Side-chain chemistry of a minibinder against a Bacteroidota RidA protein

The site posed a problem of mixed chemistry: its helices and loops placed nonpolar side chains among glutamates, lysines and glutamines, so a binder had to cover greasy surface without stranding polar groups away from water. The target was the enamine deaminase RidA from Bacteroidota, a member of the YjgF/YER057c/UK114 family that clears reactive enamine intermediates.

Target sequence: MRKQFFLSVATLLSVASCVHAQSDKFSVQLINPPEVVQPNGYSQAAVIDLGVSKMVILSGQVPLNVKGELIGKDNFEQQAEQVFVNIQKMITAAGGKMSDIVKLSYFILDTKHLKTLRAVRDKYIDVQHPPASTLVQVSGLFRDDVLLEIEATAVINLPKH

The starting design was an 89-residue minibinder that faced the site with five strands and their loops.

Starting sequence: MELEIFVSKDGYLATIDLTTEKGNRLVLFYEKYDENKYIAYFEAIKDGKGTPFKELEVPRKNLTPEELLKDALEIFKENIEEAKKKFKF

Structure prediction before any mutation:
């Protein structure tokens, strides 16, 4: 009697697990908006449909313009401005606003620039509802003339009609 | 109707973001491209999706934030009615 009951419970749990996995209703789109540099071997963003909202995961943005040219050589403030511009373009292409950002991850070469980074950041984010944050100092980025890289994740509520 | 404007203090970028009563948006990015020109990029957001609408090259050198904003407002004003018709905002 206990073994048969345990098998019946295990069967129900297996069915529930399969139904739960099959009821996952989100889809993923990989996008490369033309307003930012075109990537090679990766996508600029993943857009995940969550139903009433969507999640947008950006590739790390660097201070390159749409042509792939560095903006702000040897100038941390100008590089940070360009990175936030690129993030804003990506979020806008996904239908969002900068206030939809929920996480920022910063990769910088030199923490002496933290005050400058915060001053630039505060022009672009919702300072009343700041996103989750990670900041690390790294020994190098993909080019010697790149002083920072920033990853952003956003959650965008979809309009209801 | 809601209008949001941003201008960077270094004169590199101005943005104009118009949200209609239906929740559609028209966004202008007006940014320095090189030492001799700026680029105006328009994005139309309808049904949660952004669509590039127009790109204009503007011959300018090293605009101040005030000059950048003035240009951005004029460019936005000149193109808003075309965008409204095209996307039926």
């Amino acid at each position: 009697m206990r073994k048969q009951f345990f098998l019946s419970v295990a069967t129900l749990l297996s069915v529930a697990s399969c139904v739960h996995a099959q009821s996952d209703k989100f889809s993923v789109q990989l996008i490369n908006p033309p307003e930012v540099v075109q990537p090679n071997g990766y996508s600029q963003a993943a857009v995940i449909d969550l139903g009433v909202s969507k999640m947008v995961i950006l590739s790390g943005q660097v201070p390159l313009n749409v042509k792939g040219e560095l903006i702000g050589k040897d100038n941390f403030e100008q590089q940070a401005e360009q990175v936030f511009v690129n993030i804003q373009k990506m979020i806008t292409a996904a239908g969002g606003k900068m206030s939809d950002i929920v996480k920022l991850s910063y990769f910088i070469l030199d923490t002496k620039h933290l005050k400058t980074l915060r001053a630039v950041r505060d022009k672009y984010i919702d300072v009343q509802h700041p996103p989750a944050s990670t900041l690390v100092q790294v020994s190098g980025l993909f080019r010697d003339d790149v002083l920072l890289e920033i990853e952003a994740t956003a959650v965008i509520n979809l309009p209801k009609h | 109707m809601e209008l949001e404007i941003f201008v960077s203090k270094d004169g590199y970028l101005a943005t104009i973001d118009l949200t209609t009563e239906k929740g559609n948006r028209l966004v202008l990015f007006y940014e320095k491209y090189d030492e001799n020109k700026y680029i105006a990029y328009f994005e139309a957001i309808k049904d949660g999706k952004g669509t590039p609408f127009k790109e204009l090259e503007v011959p300018r050198k090293n605009l101040t934030p005030e000059e950048l904003l003035k240009d951005a407002l004029e460019i936005f004003k000149e193109n808003i009615e075309e965008a409204k018709k095209k996307f039926k905002f």

All structures and binding effects described here were computed, and none was measured. In each round, substitutions were made in the best binder so far, called the template, and the variant was compared with it.

Round 1. Introducing F6W+V27M into the binder left its predicted affinity about the same. On strand 1, F6 had rested against target K123 and Y124, while W6 lay against E81 and Y124. On strand 3, M27 kept the valine's contact with target T92 and also reached Q88. The salt bridge from binder E4 to target K97 disappeared, as did a hydrogen bond from binder R25 to the backbone of target G95, so gains and losses may have cancelled. The starting design remained the template.

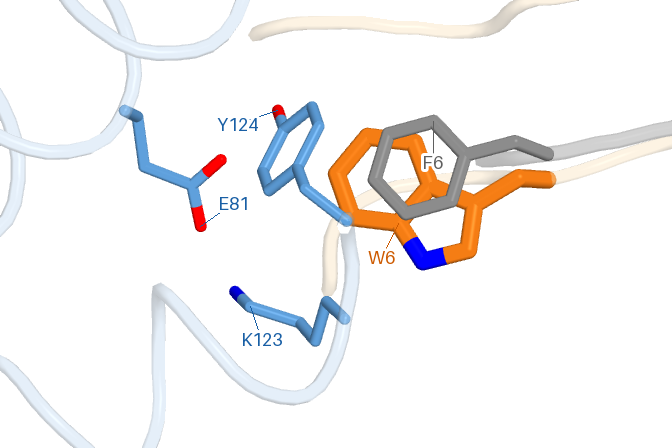
F6W is shown with target E81, K123 and Y124, with the old side chain in gray, the new one in orange and the target residues in blue. Dashes in these pictures mark polar contacts in a single prediction; the text follows the consensus of the predictions, so the two can differ.

Round 2. The F6Y+G48Y variant was predicted to bind far more strongly than the template. Y6 kept the ring contacts with target K123 and Y124 and added hydrogen bonds to E81 and K123. In a binder loop, Y48 preserved the glycine's backbone hydrogen bond to target K54 and laid its ring against I156, L158 and P159, a nonpolar patch that glycine had no side chain to cover. Elsewhere, binder D10 gained a hydrogen bond to target Q78, while binder E4 lost its salt bridge. Either tyrosine could have contributed, and both were carried forward.

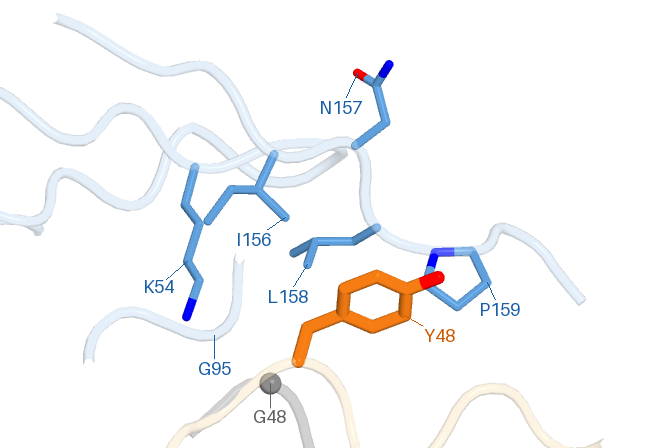
G48Y is shown with target K54, G95, I156, N157, L158 and P159.

Round 3. With Y41F included, the binder was expected to outbind the template. On strand 4, Y41 had leaned on target E35, and F41 touched both E35 and V66, although binder T19 lost a hydrogen bond to target K97. Removing the hydroxyl plausibly let the ring settle beside the valine without the cost of burying a polar group. This variant became the template.

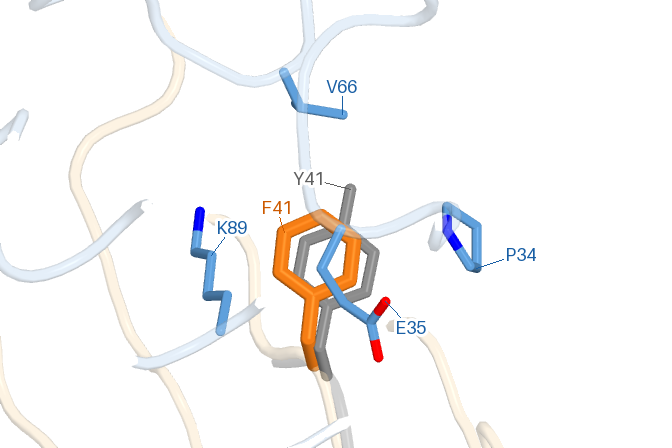
Y41F is shown with target P34, E35, V66 and K89.

Round 4. Under E43F, modelled affinity for the target fell sharply. E43, on strand 4, had lain against target T92 and A93, close to the like charge of E35. F43 removed that repulsion and touched all three, but binder I45 lost contact with target T92, binder P52 with target P34, and binder Y33 lost a backbone hydrogen bond to target N65. The bulky ring may have displaced its neighbors from the surface. The template kept E43.

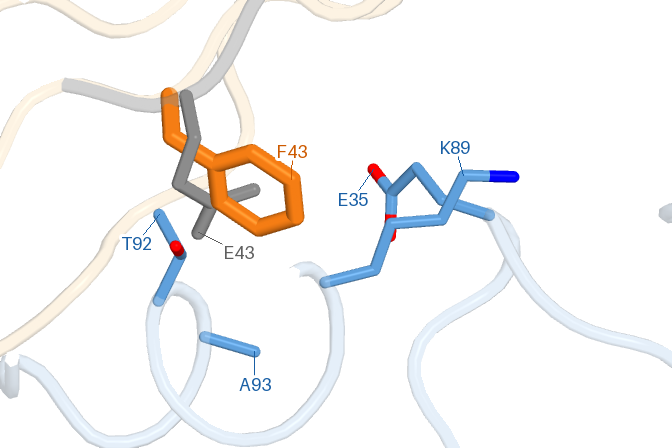
E43F is shown with target E35, K89, T92 and A93.

Round 5. For the Y6F variant, the computed result was a loss of binding relative to the template. F6 still met target K123 and Y124 but could not form the hydrogen bonds to E81 and K123, and binder F29 slipped off target V85. This reversal isolated the hydroxyl and suggested that it had supplied some of the gain in round 2. Unlike the hydroxyl at binder position 41, it had polar partners. Y6 stayed.

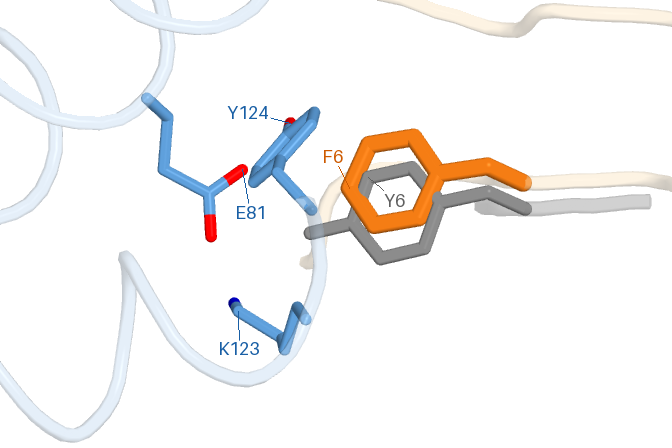
Y6F is shown with target E81, K123 and Y124.

Round 6. Introducing V27N+F29N greatly lowered the binder's predicted affinity. On strand 3, V27 had covered target T92, and F29 had spanned V85, Q88, K89 and T92 along a target helix. The variant could not be placed reliably on the target, so its contacts were unknown. Two small amides probably made a poor replacement for the nonpolar center of the binding face, and neither was kept.

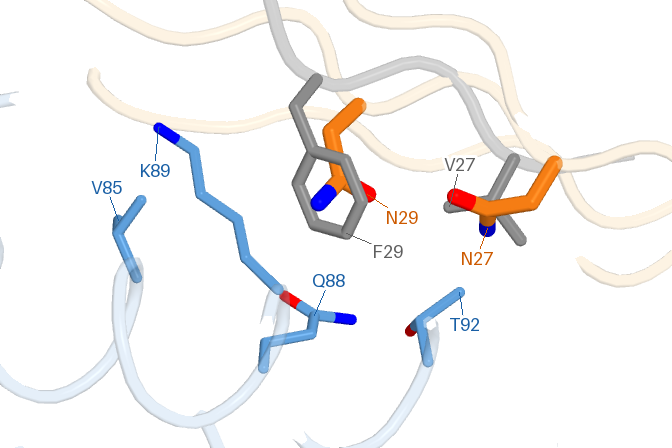
V27N+F29N is shown with target V85, Q88, K89 and T92.

Round 7. The F29L+K49G variant was predicted to bind far less strongly than the template. It too had no dependable bound arrangement. Binder K49, on strand 5, had only grazed target G95, which made loss of the broad F29 ring the likelier cause. However, glycine could also have loosened the strand, and the two effects were not separated. The template was unchanged.

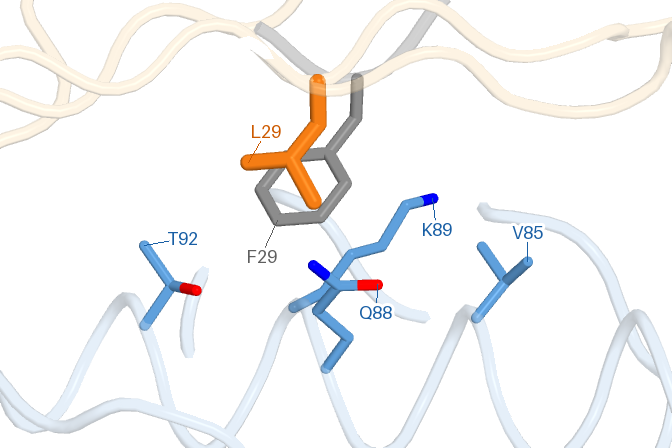
F29L is shown with target V85, Q88, K89 and T92.

Round 8. With L13R+E31R included, the binder was expected to underperform the template by a wide margin. On strand 2, L13 had touched target V85, whereas R13 reached to Y124 and the backbone of K123 and hydrogen-bonded to both. On strand 3, E31 had formed a salt bridge with target K89, whereas R31 lay on V85 and brought a positive charge near that lysine. The binder shifted, and its Y6 lost the hydrogen bond to target E81 and the contact with Y124. Charge reversal and crowding may both have hurt, and the pair was discarded.

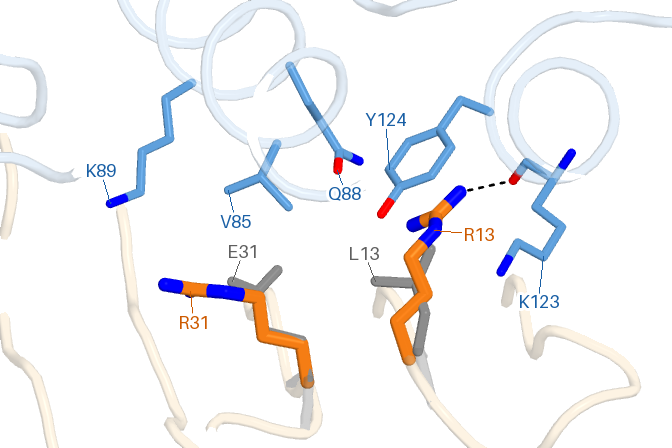
L13R+E31R is shown with target V85, Q88, K89, K123 and Y124, with the old binder laid onto the new pose.

Round 9. Under K49Q, computed affinity held steady. Binder K49 had brushed target G95, and Q49 made similarly faint contact with K54 and G95. The charge at this peripheral position seemed to matter little, and the template retained K49.

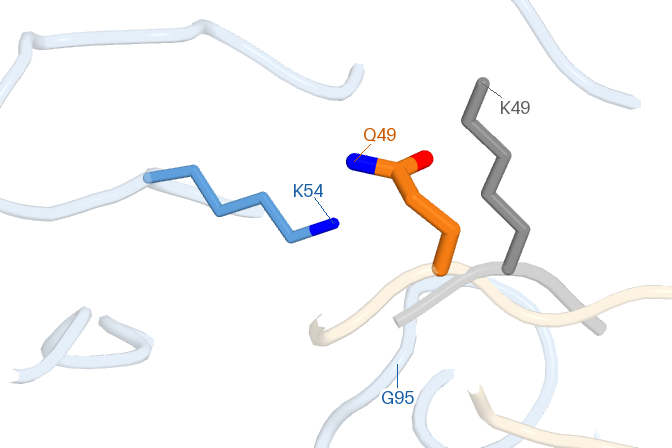
K49Q is shown with target K54 and G95.

Round 10. For L13A+E43R, the predicted result was a gain in binding over the template. R43 kept the contacts with target T92 and A93 and replaced the repulsion from E35 with a salt bridge, while the smaller A13 still touched target V85. Binder T15 gained a hydrogen bond to target Q88, and binder K9 met target E77. Binder Y6 gave up its hydrogen bonds and now lay against target Q88, so those bonds appeared dispensable in this setting. The new charge pair was an attractive explanation, but the room freed at position 13 could also have helped. Both substitutions entered the template.

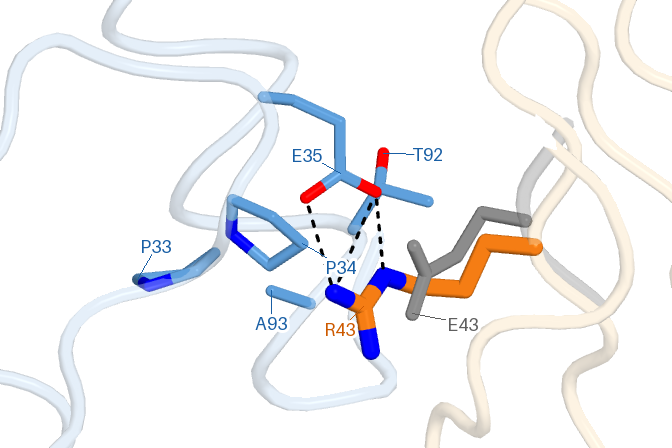
E43R is shown with target P33, P34, E35, T92 and A93.

Round 11. Introducing K49R kept the binder's modelled affinity about where it was. Like the lysine, R49 only skimmed target G95, and its guanidinium group found no new partner. The substitution was not adopted.

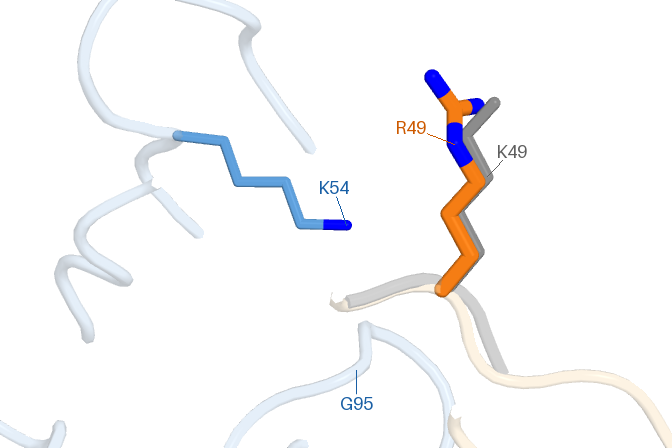
K49R is shown with target K54 and G95.

Round 12. The Y6V+R25Y variant was computed to bind much less strongly than the template. Y6 had rested on target Q88 and Y124, while R25, on strand 3, had lain along target K97 and hydrogen-bonded to the backbone of G96. Neither replacement held a consistent contact. The binder moved, separating its T15 from target Q88 and its R43 from target T92. Valine probably lacked the ring's reach, and tyrosine may have been unable to imitate arginine's backbone bond, but their shares of the loss were unresolved. The template stood.

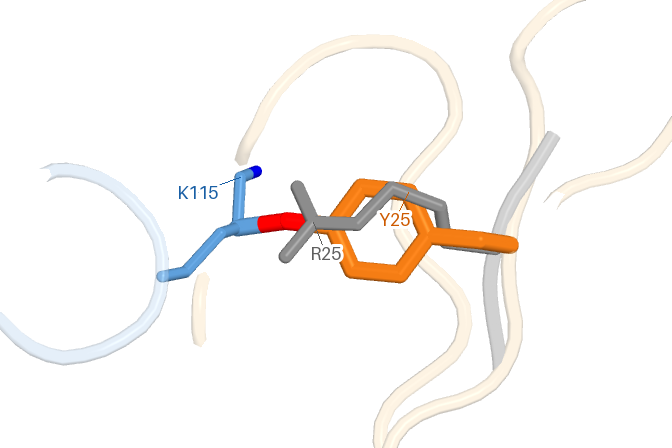
R25Y is shown with target K115, with the old binder laid onto the new pose.

Round 13. With E4Q included, the binder was expected to track the template closely. Neither residue at this strand 1 position made a lasting contact with the target. Binder R25 no longer sat close to the like charge of target K97, but this brought no evident benefit, and E4 was retained.

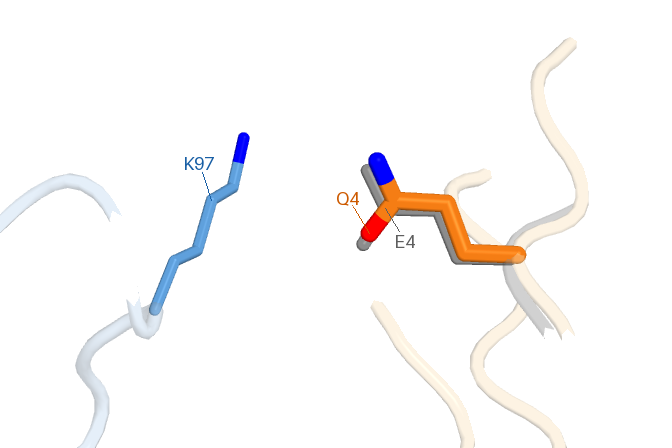
E4Q is shown with target K97.

Round 14. Under F29L+F41L, predicted affinity went down steeply. F29 had covered target Q88, K89 and T92, whereas L29 touched E35 and K89. L41 kept the phenylalanine's contact with target E35. Together with round 7, this suggested that hydrophobicity alone was insufficient at binder position 29 and that a ring's breadth mattered, although F29L was never tested alone. Both phenylalanines stayed.

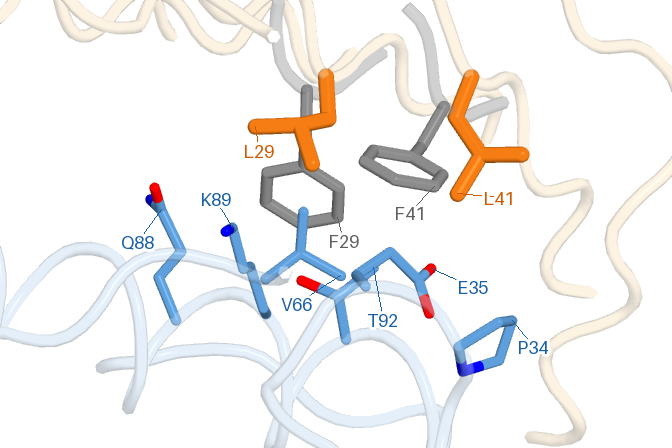
F29L+F41L is shown with target P34, E35, V66, Q88, K89 and T92.

Round 15. For S8P, the modelled result was parity with the template in binding. In a binder loop, S8 had scarcely reached target E81, and P8 sat more fully against it. Binder Y12 gained a hydrogen bond to the backbone of target Q82, and binder F41 and Y48 added contacts with target P34 and I156, respectively. These extra contacts did not explain the unchanged outcome. The template kept S8.

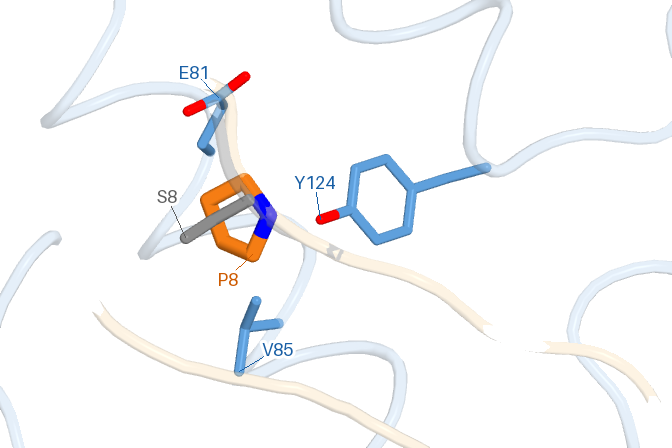
S8P is shown with target E81, V85 and Y124.

Round 16. Introducing Y12R+E31K lowered the binder's computed affinity by a large amount. Loop residue R12 touched target I71, as the tyrosine had. K31 hydrogen-bonded to target Q82 and lay against V85 and K89, but the salt bridge to K89 was gone. As in round 8, a positive residue at binder position 31 was the leading suspect, though again a second substitution accompanied it. Neither was carried forward.

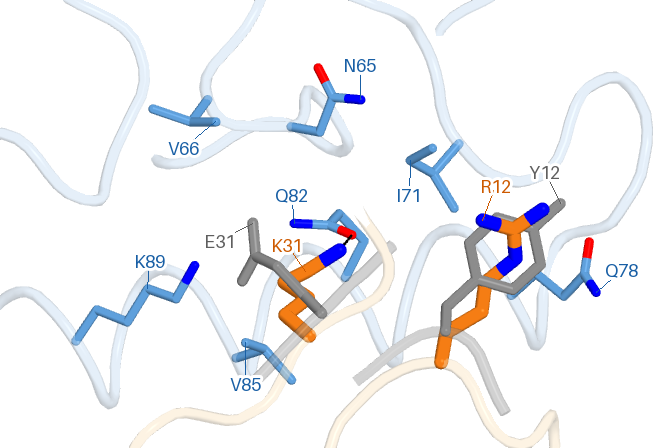
Y12R+E31K is shown with target N65, V66, I71, Q78, Q82, V85 and K89.

Round 17. The E2Q variant was predicted to bind about as strongly as the template. On strand 1, both E2 and Q2 made only glancing contact with target K97, so there was apparently no useful charge pair to lose. The template was left as it was.

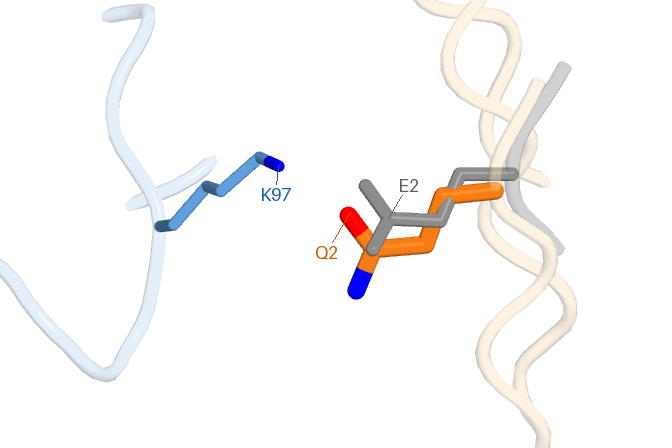
E2Q is shown with target K97.

Round 18. With F41Y+R43E included, the binder was expected to underperform the template. Y41 still leaned on target E35, while E43 exchanged the salt bridge to that glutamate for a like-charge approach, keeping contact with target T92 but losing A93. The result agreed with rounds 3 and 10, without separating the cost of the hydroxyl from that of the charge. F41 and R43 were retained.

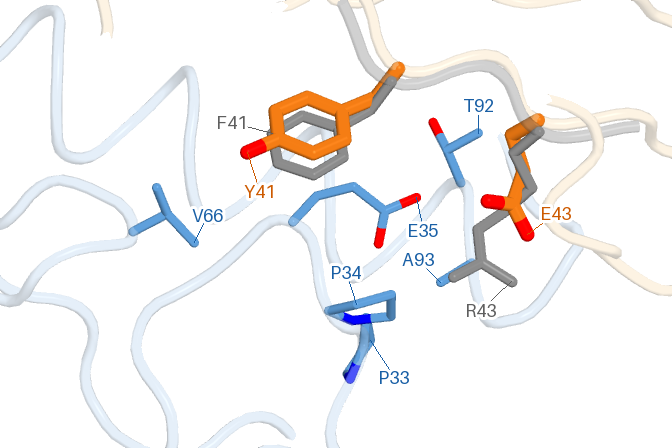
F41Y+R43E is shown with target P33, P34, E35, V66, T92 and A93.

The best design overall was the template from round 10, which carried F6Y+L13A+Y41F+E43R+G48Y. It was predicted to bind far better than the starting design, and its interface was modelled with confidence.

Final sequence: MELEIYVSKDGYAATIDLTTEKGNRLVLFYEKYDENKYIAFFRAIKDYKGTPFKELEVPRKNLTPEELLKDALEIFKENIEEAKKKFKF

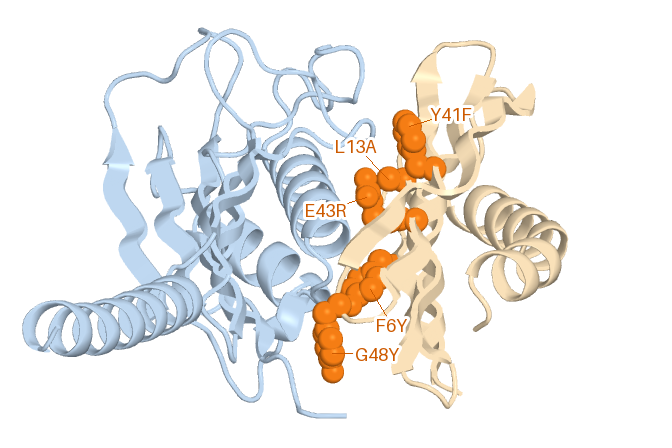
The whole final complex is shown with the target in pale blue, the binder in pale orange and the side chains that differ from the start as orange spheres.

The predictions favored a nonpolar center laid across the target helix from V85 to T92, with a broad ring at binder position 29 and a hydrophobic neighbor at 27. Around it they favored complementary charges, with binder E31 facing target K89 and binder R43 facing target E35, the latter gained together with a small residue at position 13. They also favored a ring at binder position 48 over target L158 and P159, and keeping binder R25 beside the backbone of target G96. These preferences were inferred from paired substitutions. Single substitutions supported phenylalanine over tyrosine at binder position 41, and tyrosine over phenylalanine at position 6, at least while its hydroxyl had partners.

The predictions disfavored phenylalanine at binder position 43, as well as variants that made the center smaller or more polar, placed a positive charge at 31, or removed the ring at 6 together with the arginine at 25. The substitutions tried at binder positions 2, 4, 8 and 49 made little predicted difference.